Student: A leucine in one of the target's loops sits against phenylalanines and methionines from the binder. What kind of site is this? The target is a LURP-one-related family protein from Erysipelothrix, and the binder is a 90-residue helical minibinder.

Target: MKLYIKQKVFTIAEKFEVKNEFGETVFYCEGSFFRIPKKFTIYDKNHEIVGEVEKVMLTLMPRYVIRDSRREVTLRKQFTFLFSAYILDNIDWKLEGNFTAHKYRLLYGNTIIMSIDKHWFTWGDSYELDIRDEDDAILALGIVLAIDRILSDDHNTANSNVSN

Starting binder: NEEFRKELARFFKSEILEALEDGNLFLALTYTFLLEVLFGGAEEYKKKIREEAKKQGKSEEEVEEIIKKARKEMAEMVKEMLKEMEEELQ

Tutor: That is target Leu60, which forms a greasy stretch of loop with Leu58 and Met61. The target also offers aromatic Phe79 and a charged area around Lys38, Lys55 and Asp153. None of these binders has been made or assayed, so every structure and outcome is a prediction.

Student: The first candidate changes binder phenylalanine 11 to tyrosine, glutamate 84 to methionine and glutamate 88 to glutamine. Phe11 rests on target Leu60, Met61 and Pro62, Glu84 has no lasting contact, and Glu88 grazes target Gln78. What happens?

Tutor: It is a better predicted binder and becomes the parent sequence, the design that further mutations build on. Tyr11 keeps the ring's contacts and hydrogen bonds to target Thr59, including its backbone. Met84 meets target Met61, Gln88 meets target Thr80, and binder Leu8 gains target Phe79. The hydroxyl and added nonpolar surface plausibly both help, but their effects are not separated.

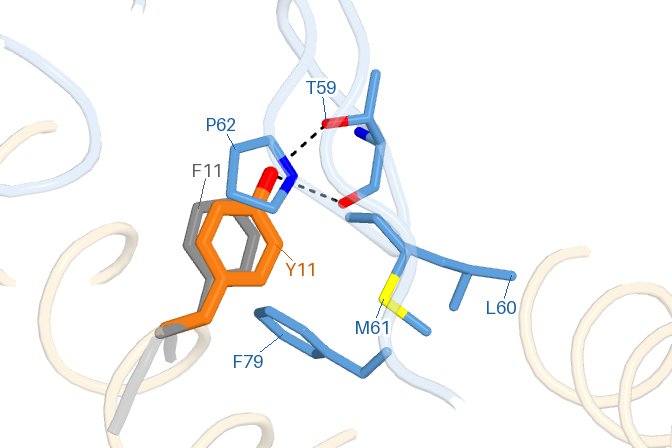
Phenylalanine 11 to tyrosine, with the old side chain gray, the new one orange, and target Thr59, Leu60, Met61 and Pro62 blue. Throughout, dashed lines are the polar contacts of just the one model drawn; some don't hold up in repeat predictions, and the text doesn't count them.

Student: What about binder phenylalanine 4 to proline, serine 14 to glutamate and aspartate 22 to glycine? Phe4 lies against target Phe79 and Thr80, Asp22 against target Ile36, and Ser14 has no regular partner.

Tutor: This is a poorer predicted binder. Pro4 touches target Phe83 instead, Glu14 brushes target Asp153, Gly22 loses contact, and binder Asn1 lets go of target Phe81. Proline and glycine may weaken the first helix, and the added acid may repel Asp153.

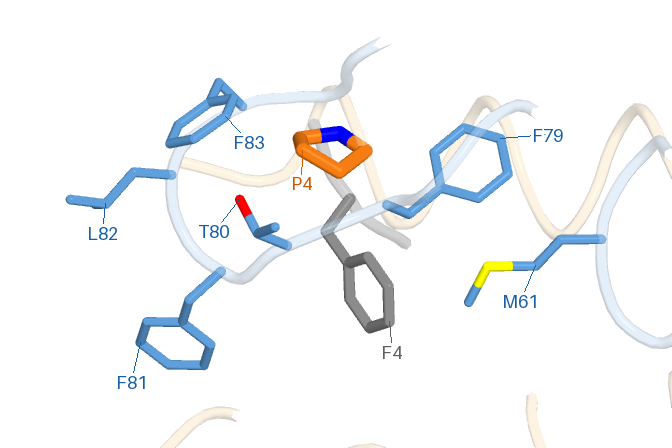
Phenylalanine 4 to proline, beside target Phe79, Thr80, Phe81 and Phe83.

Student: And binder arginine 10 to glutamine? In the parent sequence, Arg10 has no consistent contact.

Tutor: Predicted binding is about the same, so the mutation is left behind. Gln10 only skims target Asp154 and Asn156, suggesting a peripheral position, though binder Tyr31 loses a hydrogen bond to the backbone of target Leu58.

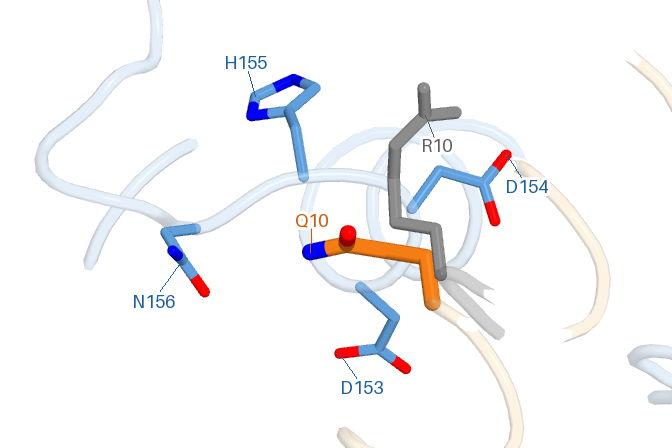
Arginine 10 to glutamine, near target Asp154 and Asn156.

Student: Next come binder phenylalanine 4 to isoleucine and phenylalanine 26 to glutamate. Phe4 touches target Phe79 and Thr80, while Phe26, in the second helix, covers target Leu58.

Tutor: The candidate is a comparable predicted binder, and the parent sequence stays. Ile4 nestles among target Phe79, Leu82 and Phe83, while Glu26 has no lasting partner. Binder Arg10 gains target Ala158, but binder Asn1 loses target Phe81 and binder Tyr31 its bond to target Leu58. Either both rings are replaceable or gains offset losses.

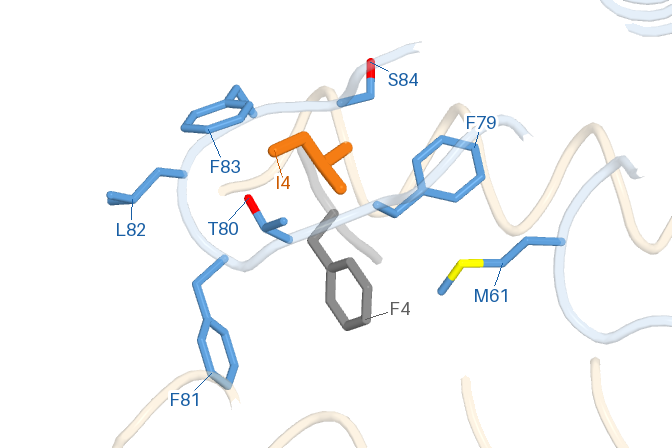
Phenylalanine 4 to isoleucine, with target Phe79, Leu82 and Phe83.

Student: Binder Met84, in the fourth helix, leans on target Met61. What does methionine 84 to arginine do?

Tutor: It gives a poorer predicted binder. Arg84 finds no stable contact, and binder Leu8 loses target Phe79. As the only mutation, it suggests that a charged group is a poor substitute for a nonpolar one beside target Met61.

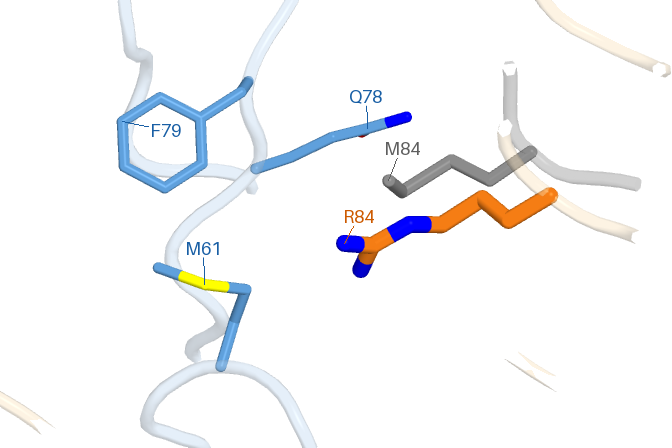
Methionine 84 to arginine, near target Met61, Gln78 and Phe79.

Student: Binder Glu15 and Glu18 both form salt bridges with target Lys55. What follows from glutamate 15 to proline with glutamate 18 to aspartate?

Tutor: A far poorer predicted binder results, with no reliable placement on the target. Proline removes a charge and probably disrupts the first helix, while the shorter aspartate may fall short of the lysine. Either could be responsible.

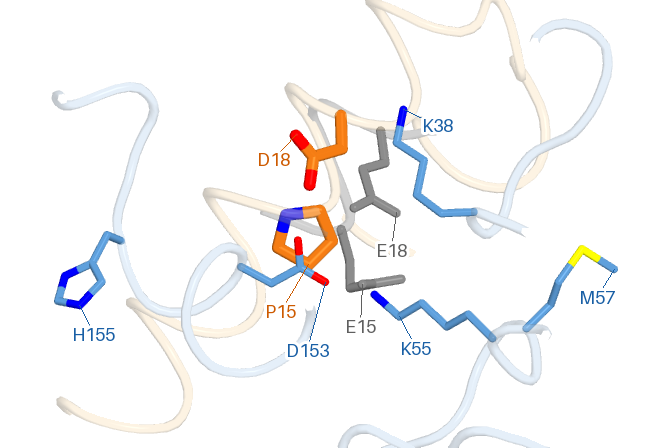
Glutamate 15 to proline and glutamate 18 to aspartate, with target Lys38, Lys55 and Asp153.

Student: How about binder aspartate 22 to glutamate? Asp22 sits against target Ile36.

Tutor: It is neither a better nor a poorer predicted binder to any clear degree, and is not kept. Glu22 forms a salt bridge with target Lys38, while binder Asn1 loses its packing against target Phe81. An ion pair may add little where water competes for both charges.

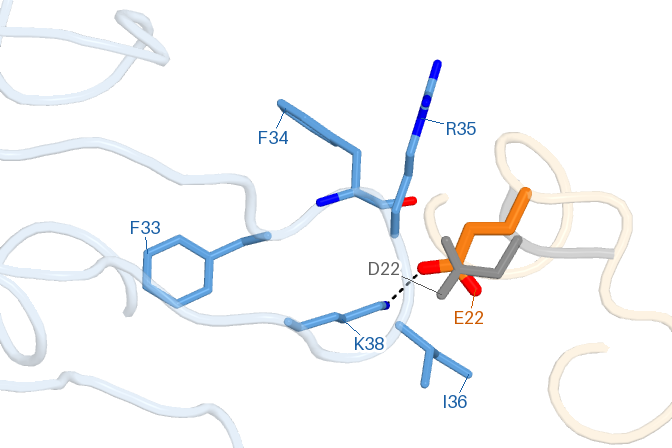
Aspartate 22 to glutamate, beside target Ile36 and Lys38.

Student: Take binder methionine 77 to leucine, methionine 84 to tyrosine and glutamine 88 to threonine. Met77 spans target Leu58, Thr59 and Leu60, Met84 touches target Met61, and Gln88 touches target Thr80.

Tutor: Together they make a poorer predicted binder. Tyr84 contacts target Met61 and Gln78 and hydrogen bonds to the backbone of Phe79. However, Leu77 hardly reaches the loop, Thr88 disengages, and binder Asn1 loses its bond to target Phe81. The shorter side chains may cost more than the tyrosine gains.

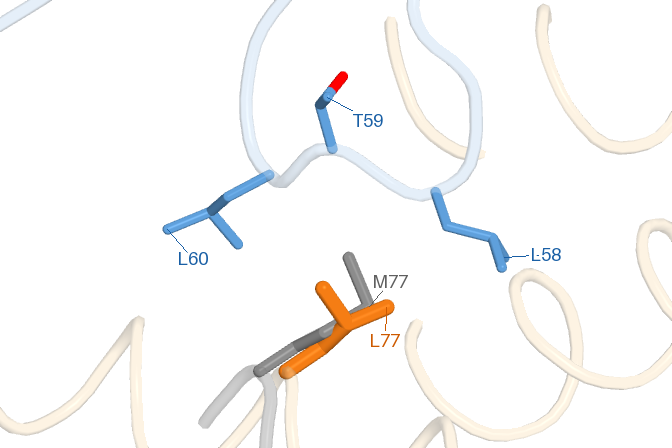
Methionine 77 to leucine, with target Leu58, Thr59 and Leu60.

Student: And binder glutamate 7 to asparagine with leucine 89 to alanine? Glu7 rests on target Phe79, and Leu89 just brushes target Phe81.

Tutor: That is a better predicted binder, and both mutations enter the parent sequence. Asn7 still rests on target Phe79, and Ala89 has no persistent contact, so the contacts do not explain the gain.

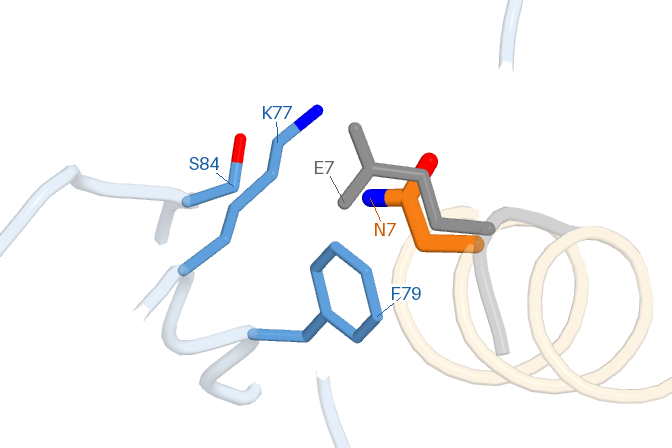
Glutamate 7 to asparagine, near target Lys77, Phe79 and Ser84.

Student: Now binder phenylalanine 12 to methionine, tyrosine 31 to histidine and glutamate 73 to glutamine. Phe12 touches target Leu60, the other two touch target Leu58, and Tyr31 also hydrogen bonds to the backbone of target Thr59.

Tutor: This candidate is a far poorer predicted binder. Each replacement keeps its leucine contact, but neither His31 nor binder Tyr11 bonds to the backbone of target Thr59. Histidine may be too short to stand in for tyrosine, although the other mutations could contribute.

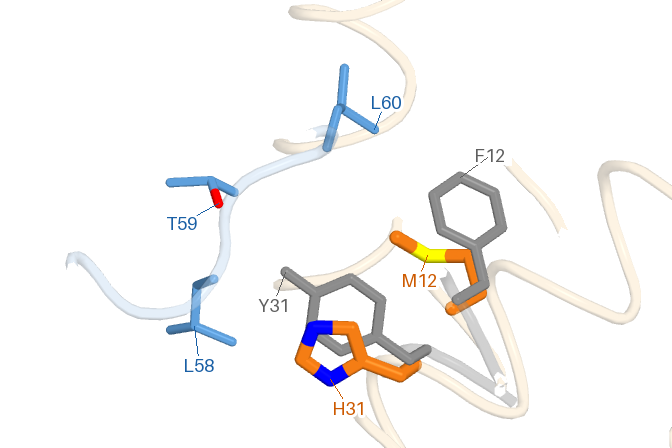
Tyrosine 31 to histidine and phenylalanine 12 to methionine, around target Leu58, Thr59 and Leu60.

Student: What of binder lysine 13 to phenylalanine, tyrosine 31 to alanine and glutamine 88 to glutamate? Lys13 grazes target Thr157, Tyr31 holds target Leu58 and Thr59, and Gln88 now bonds to the backbone of target Phe79.

Tutor: The result is a far poorer predicted binder whose position is uncertain. Alanine has neither ring nor hydroxyl, and glutamate cannot donate a hydrogen bond as glutamine can, so the binder may lose its hold on both stretches of backbone.

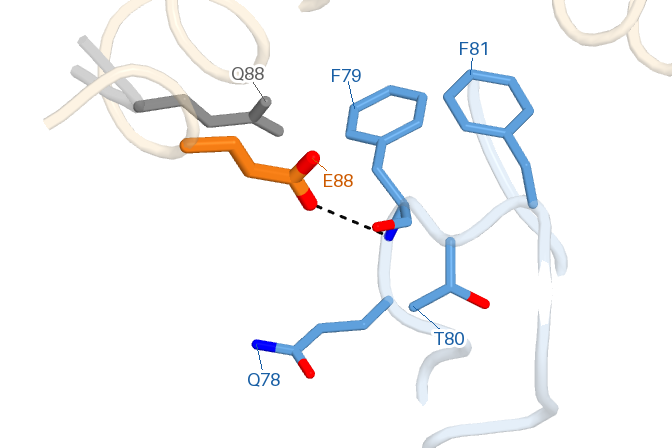
Glutamine 88 to glutamate, with target Phe79, Thr80 and Phe81.

Student: Consider binder leucine 27 to methionine, lysine 48 to glutamine and glutamine 88 to tyrosine. Leu27 meets target Leu58, Lys48 in the third helix has no regular contact, and Gln88 bonds to target Phe79's backbone.

Tutor: They yield a much poorer predicted binder, without a dependable docking arrangement. A bulky ring may not fit where the amide does, but no mutation is isolated here.

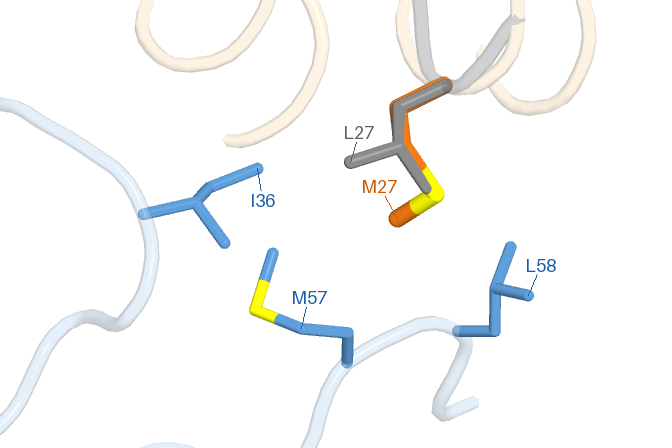
Leucine 27 to methionine, overlaid on the parent sequence's pose, with target Ile36, Met57 and Leu58.

Student: What about binder arginine 10 to lysine, glutamate 15 to histidine and tyrosine 31 to alanine? Arg10 now touches target Thr157, Glu15 pairs with target Lys55 near the like-charged Asp153, and Tyr31 engages target Leu58 and Thr59.

Tutor: It is a far poorer predicted binder and cannot be placed with confidence. Removing the acid and the tyrosine seems likelier to matter than changing position 10, which tolerates glutamine.

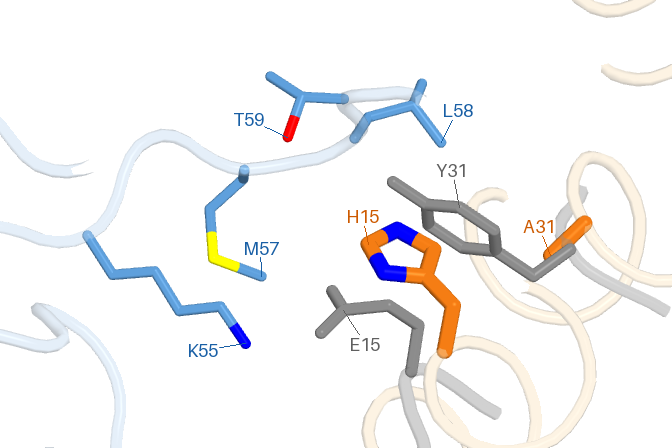
Glutamate 15 to histidine and tyrosine 31 to alanine, with target Lys55, Leu58 and Thr59.

Student: Another candidate has binder glutamate 44 to alanine, glutamate 73 to proline and methionine 81 to asparagine. Glu44 skims target Ser163, Glu73 lies against target Leu58, and Met81 against target Leu60.

Tutor: That one is a far poorer predicted binder, with no convincing bound position. Proline may distort the fourth helix, and asparagine puts a polar group where a greasy one meets target Leu60. Their shares of the loss are unknown.

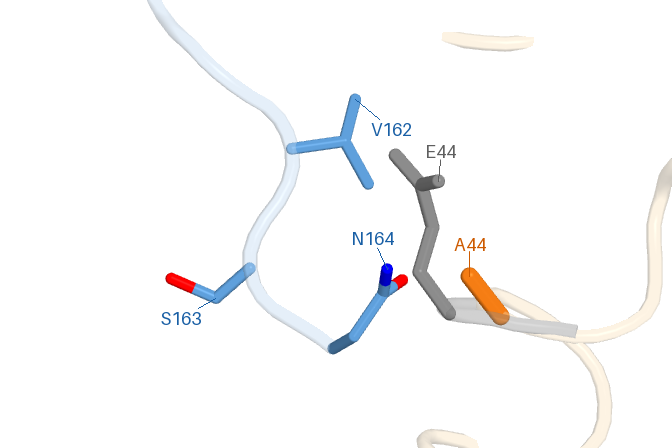
Glutamate 44 to alanine, near target Val162, Ser163 and Asn164.

Student: And binder methionine 81 to leucine alone, at that same contact with target Leu60?

Tutor: It makes a better predicted binder and joins the parent sequence. Leu81 touches the same residue, so the contacts alone give no explanation. Perhaps leucine, being less flexible, fits more snugly or gives up less freedom on binding.

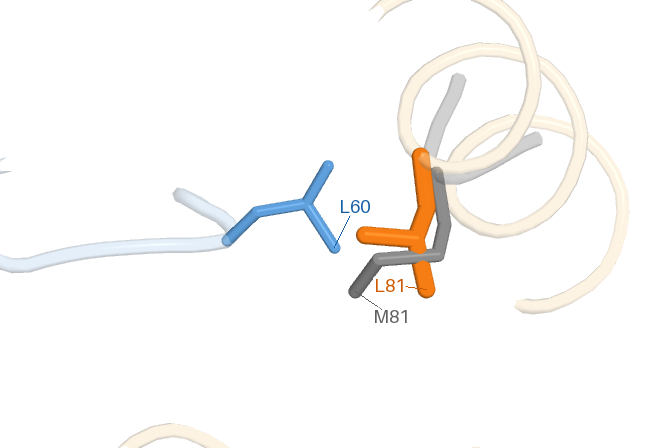
Methionine 81 to leucine, beside target Leu60.

Student: How do binder tyrosine 31 to serine and methionine 84 to lysine fare? Tyr31 bonds to the backbone of target Thr59, and Met84 rests on target Met61.

Tutor: The pair gives a far poorer predicted binder, lacking any trustworthy pose. Serine's hydroxyl probably cannot reach as far as tyrosine's, and lysine brings charge where arginine is already unfavorable.

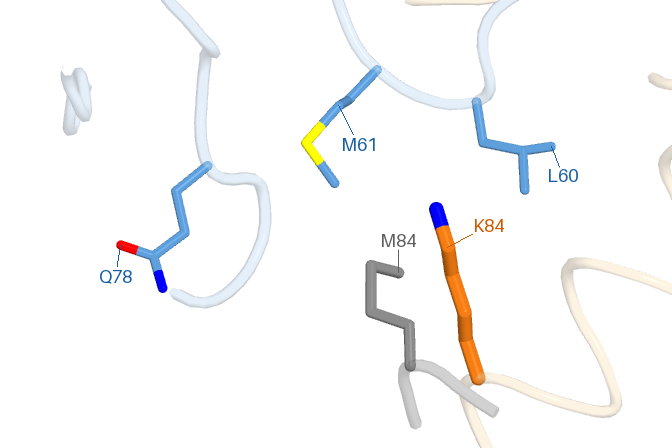
Methionine 84 to lysine, with target Leu60, Met61 and Gln78.

Student: Binder Leu27 touches target Leu58. What does leucine 27 to tyrosine change?

Tutor: It leaves predicted binding essentially level and is not carried forward. Tyr27 reaches target Met57 as well as Leu58, so there seems to be room for a ring but little reward for it.

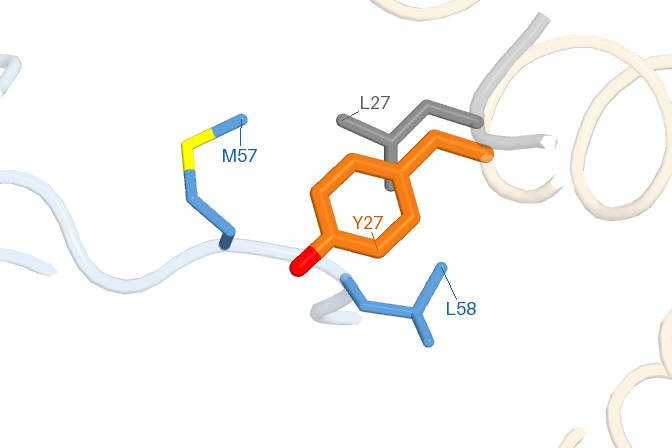
Leucine 27 to tyrosine, beside target Met57 and Leu58.

Student: Suppose binder leucine 27 to tyrosine comes with phenylalanine 26 to tyrosine and valine 37 to alanine. Phe26 and Leu27 both contact target Leu58, while Val37 has no lasting target partner.

Tutor: This is a similar predicted binder, and the parent sequence stands. Both tyrosines keep target Leu58, Tyr27 adds target Met57, and Ala37 stays uninvolved. The rings apparently preserve the nonpolar contact.

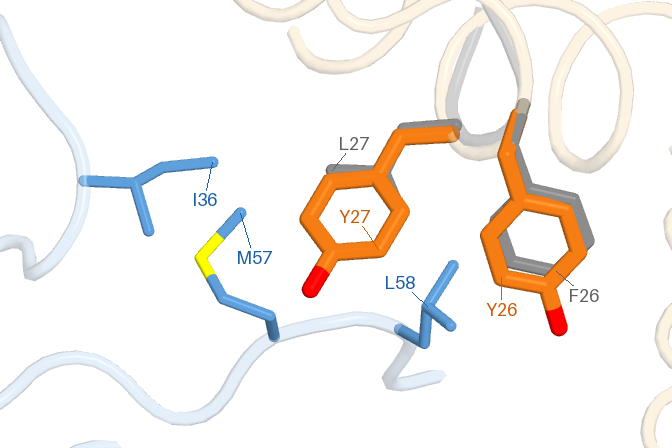
Leucine 27 to tyrosine and phenylalanine 26 to tyrosine, with target Ile36, Met57 and Leu58.

Student: Which design comes out best overall?

Tutor: The one carrying glutamate 7 to asparagine, phenylalanine 11 to tyrosine, methionine 81 to leucine, glutamate 84 to methionine, glutamate 88 to glutamine and leucine 89 to alanine. It is a far better predicted binder than the start, with a confidently modelled interface.

Final binder: NEEFRKNLARYFKSEILEALEDGNLFLALTYTFLLEVLFGGAEEYKKKIREEAKKQGKSEEEVEEIIKKARKEMAEMVKELLKMMEEQAQ

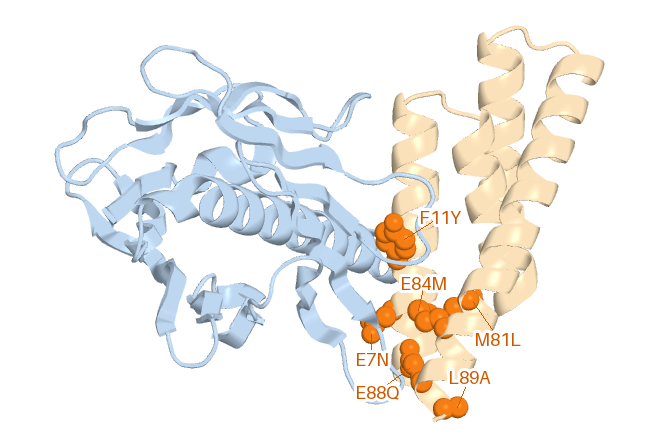
The whole final complex, with the target pale blue, the binder pale orange, and side chains that differ from the start as orange spheres.

Student: So what does this target want from a binder?

Tutor: The predictions favor nonpolar side chains around target Leu58, Leu60 and Met61, combined with hydrogen bonds to the backbone of target Thr59. Binder Tyr11 and Tyr31 supply those bonds, while Phe12, Met77, Leu81 and Met84 supply much of the packing. The cleanest evidence is for leucine over methionine at 81 and methionine over arginine at 84. Every candidate lacking Tyr31 is a far poorer predicted binder, though each has other mutations too.

Around that core, the favored design has binder Glu15 and Glu18 facing target Lys55, a hydrophobic residue at binder position 4 against target Phe79, and the amide of binder Gln88 bonding to the backbone of target Phe79 and Phe81. Binder Asn7 and Ala89 are favored as a pair, while positions 10, 22, 26 and 27 accept some substitutions without gain. The predictions argue against positive charge at binder position 84 and, from combined mutations only, against prolines in the contacting helices, a polar residue at 81, and replacing Glu15, Tyr31 or Gln88.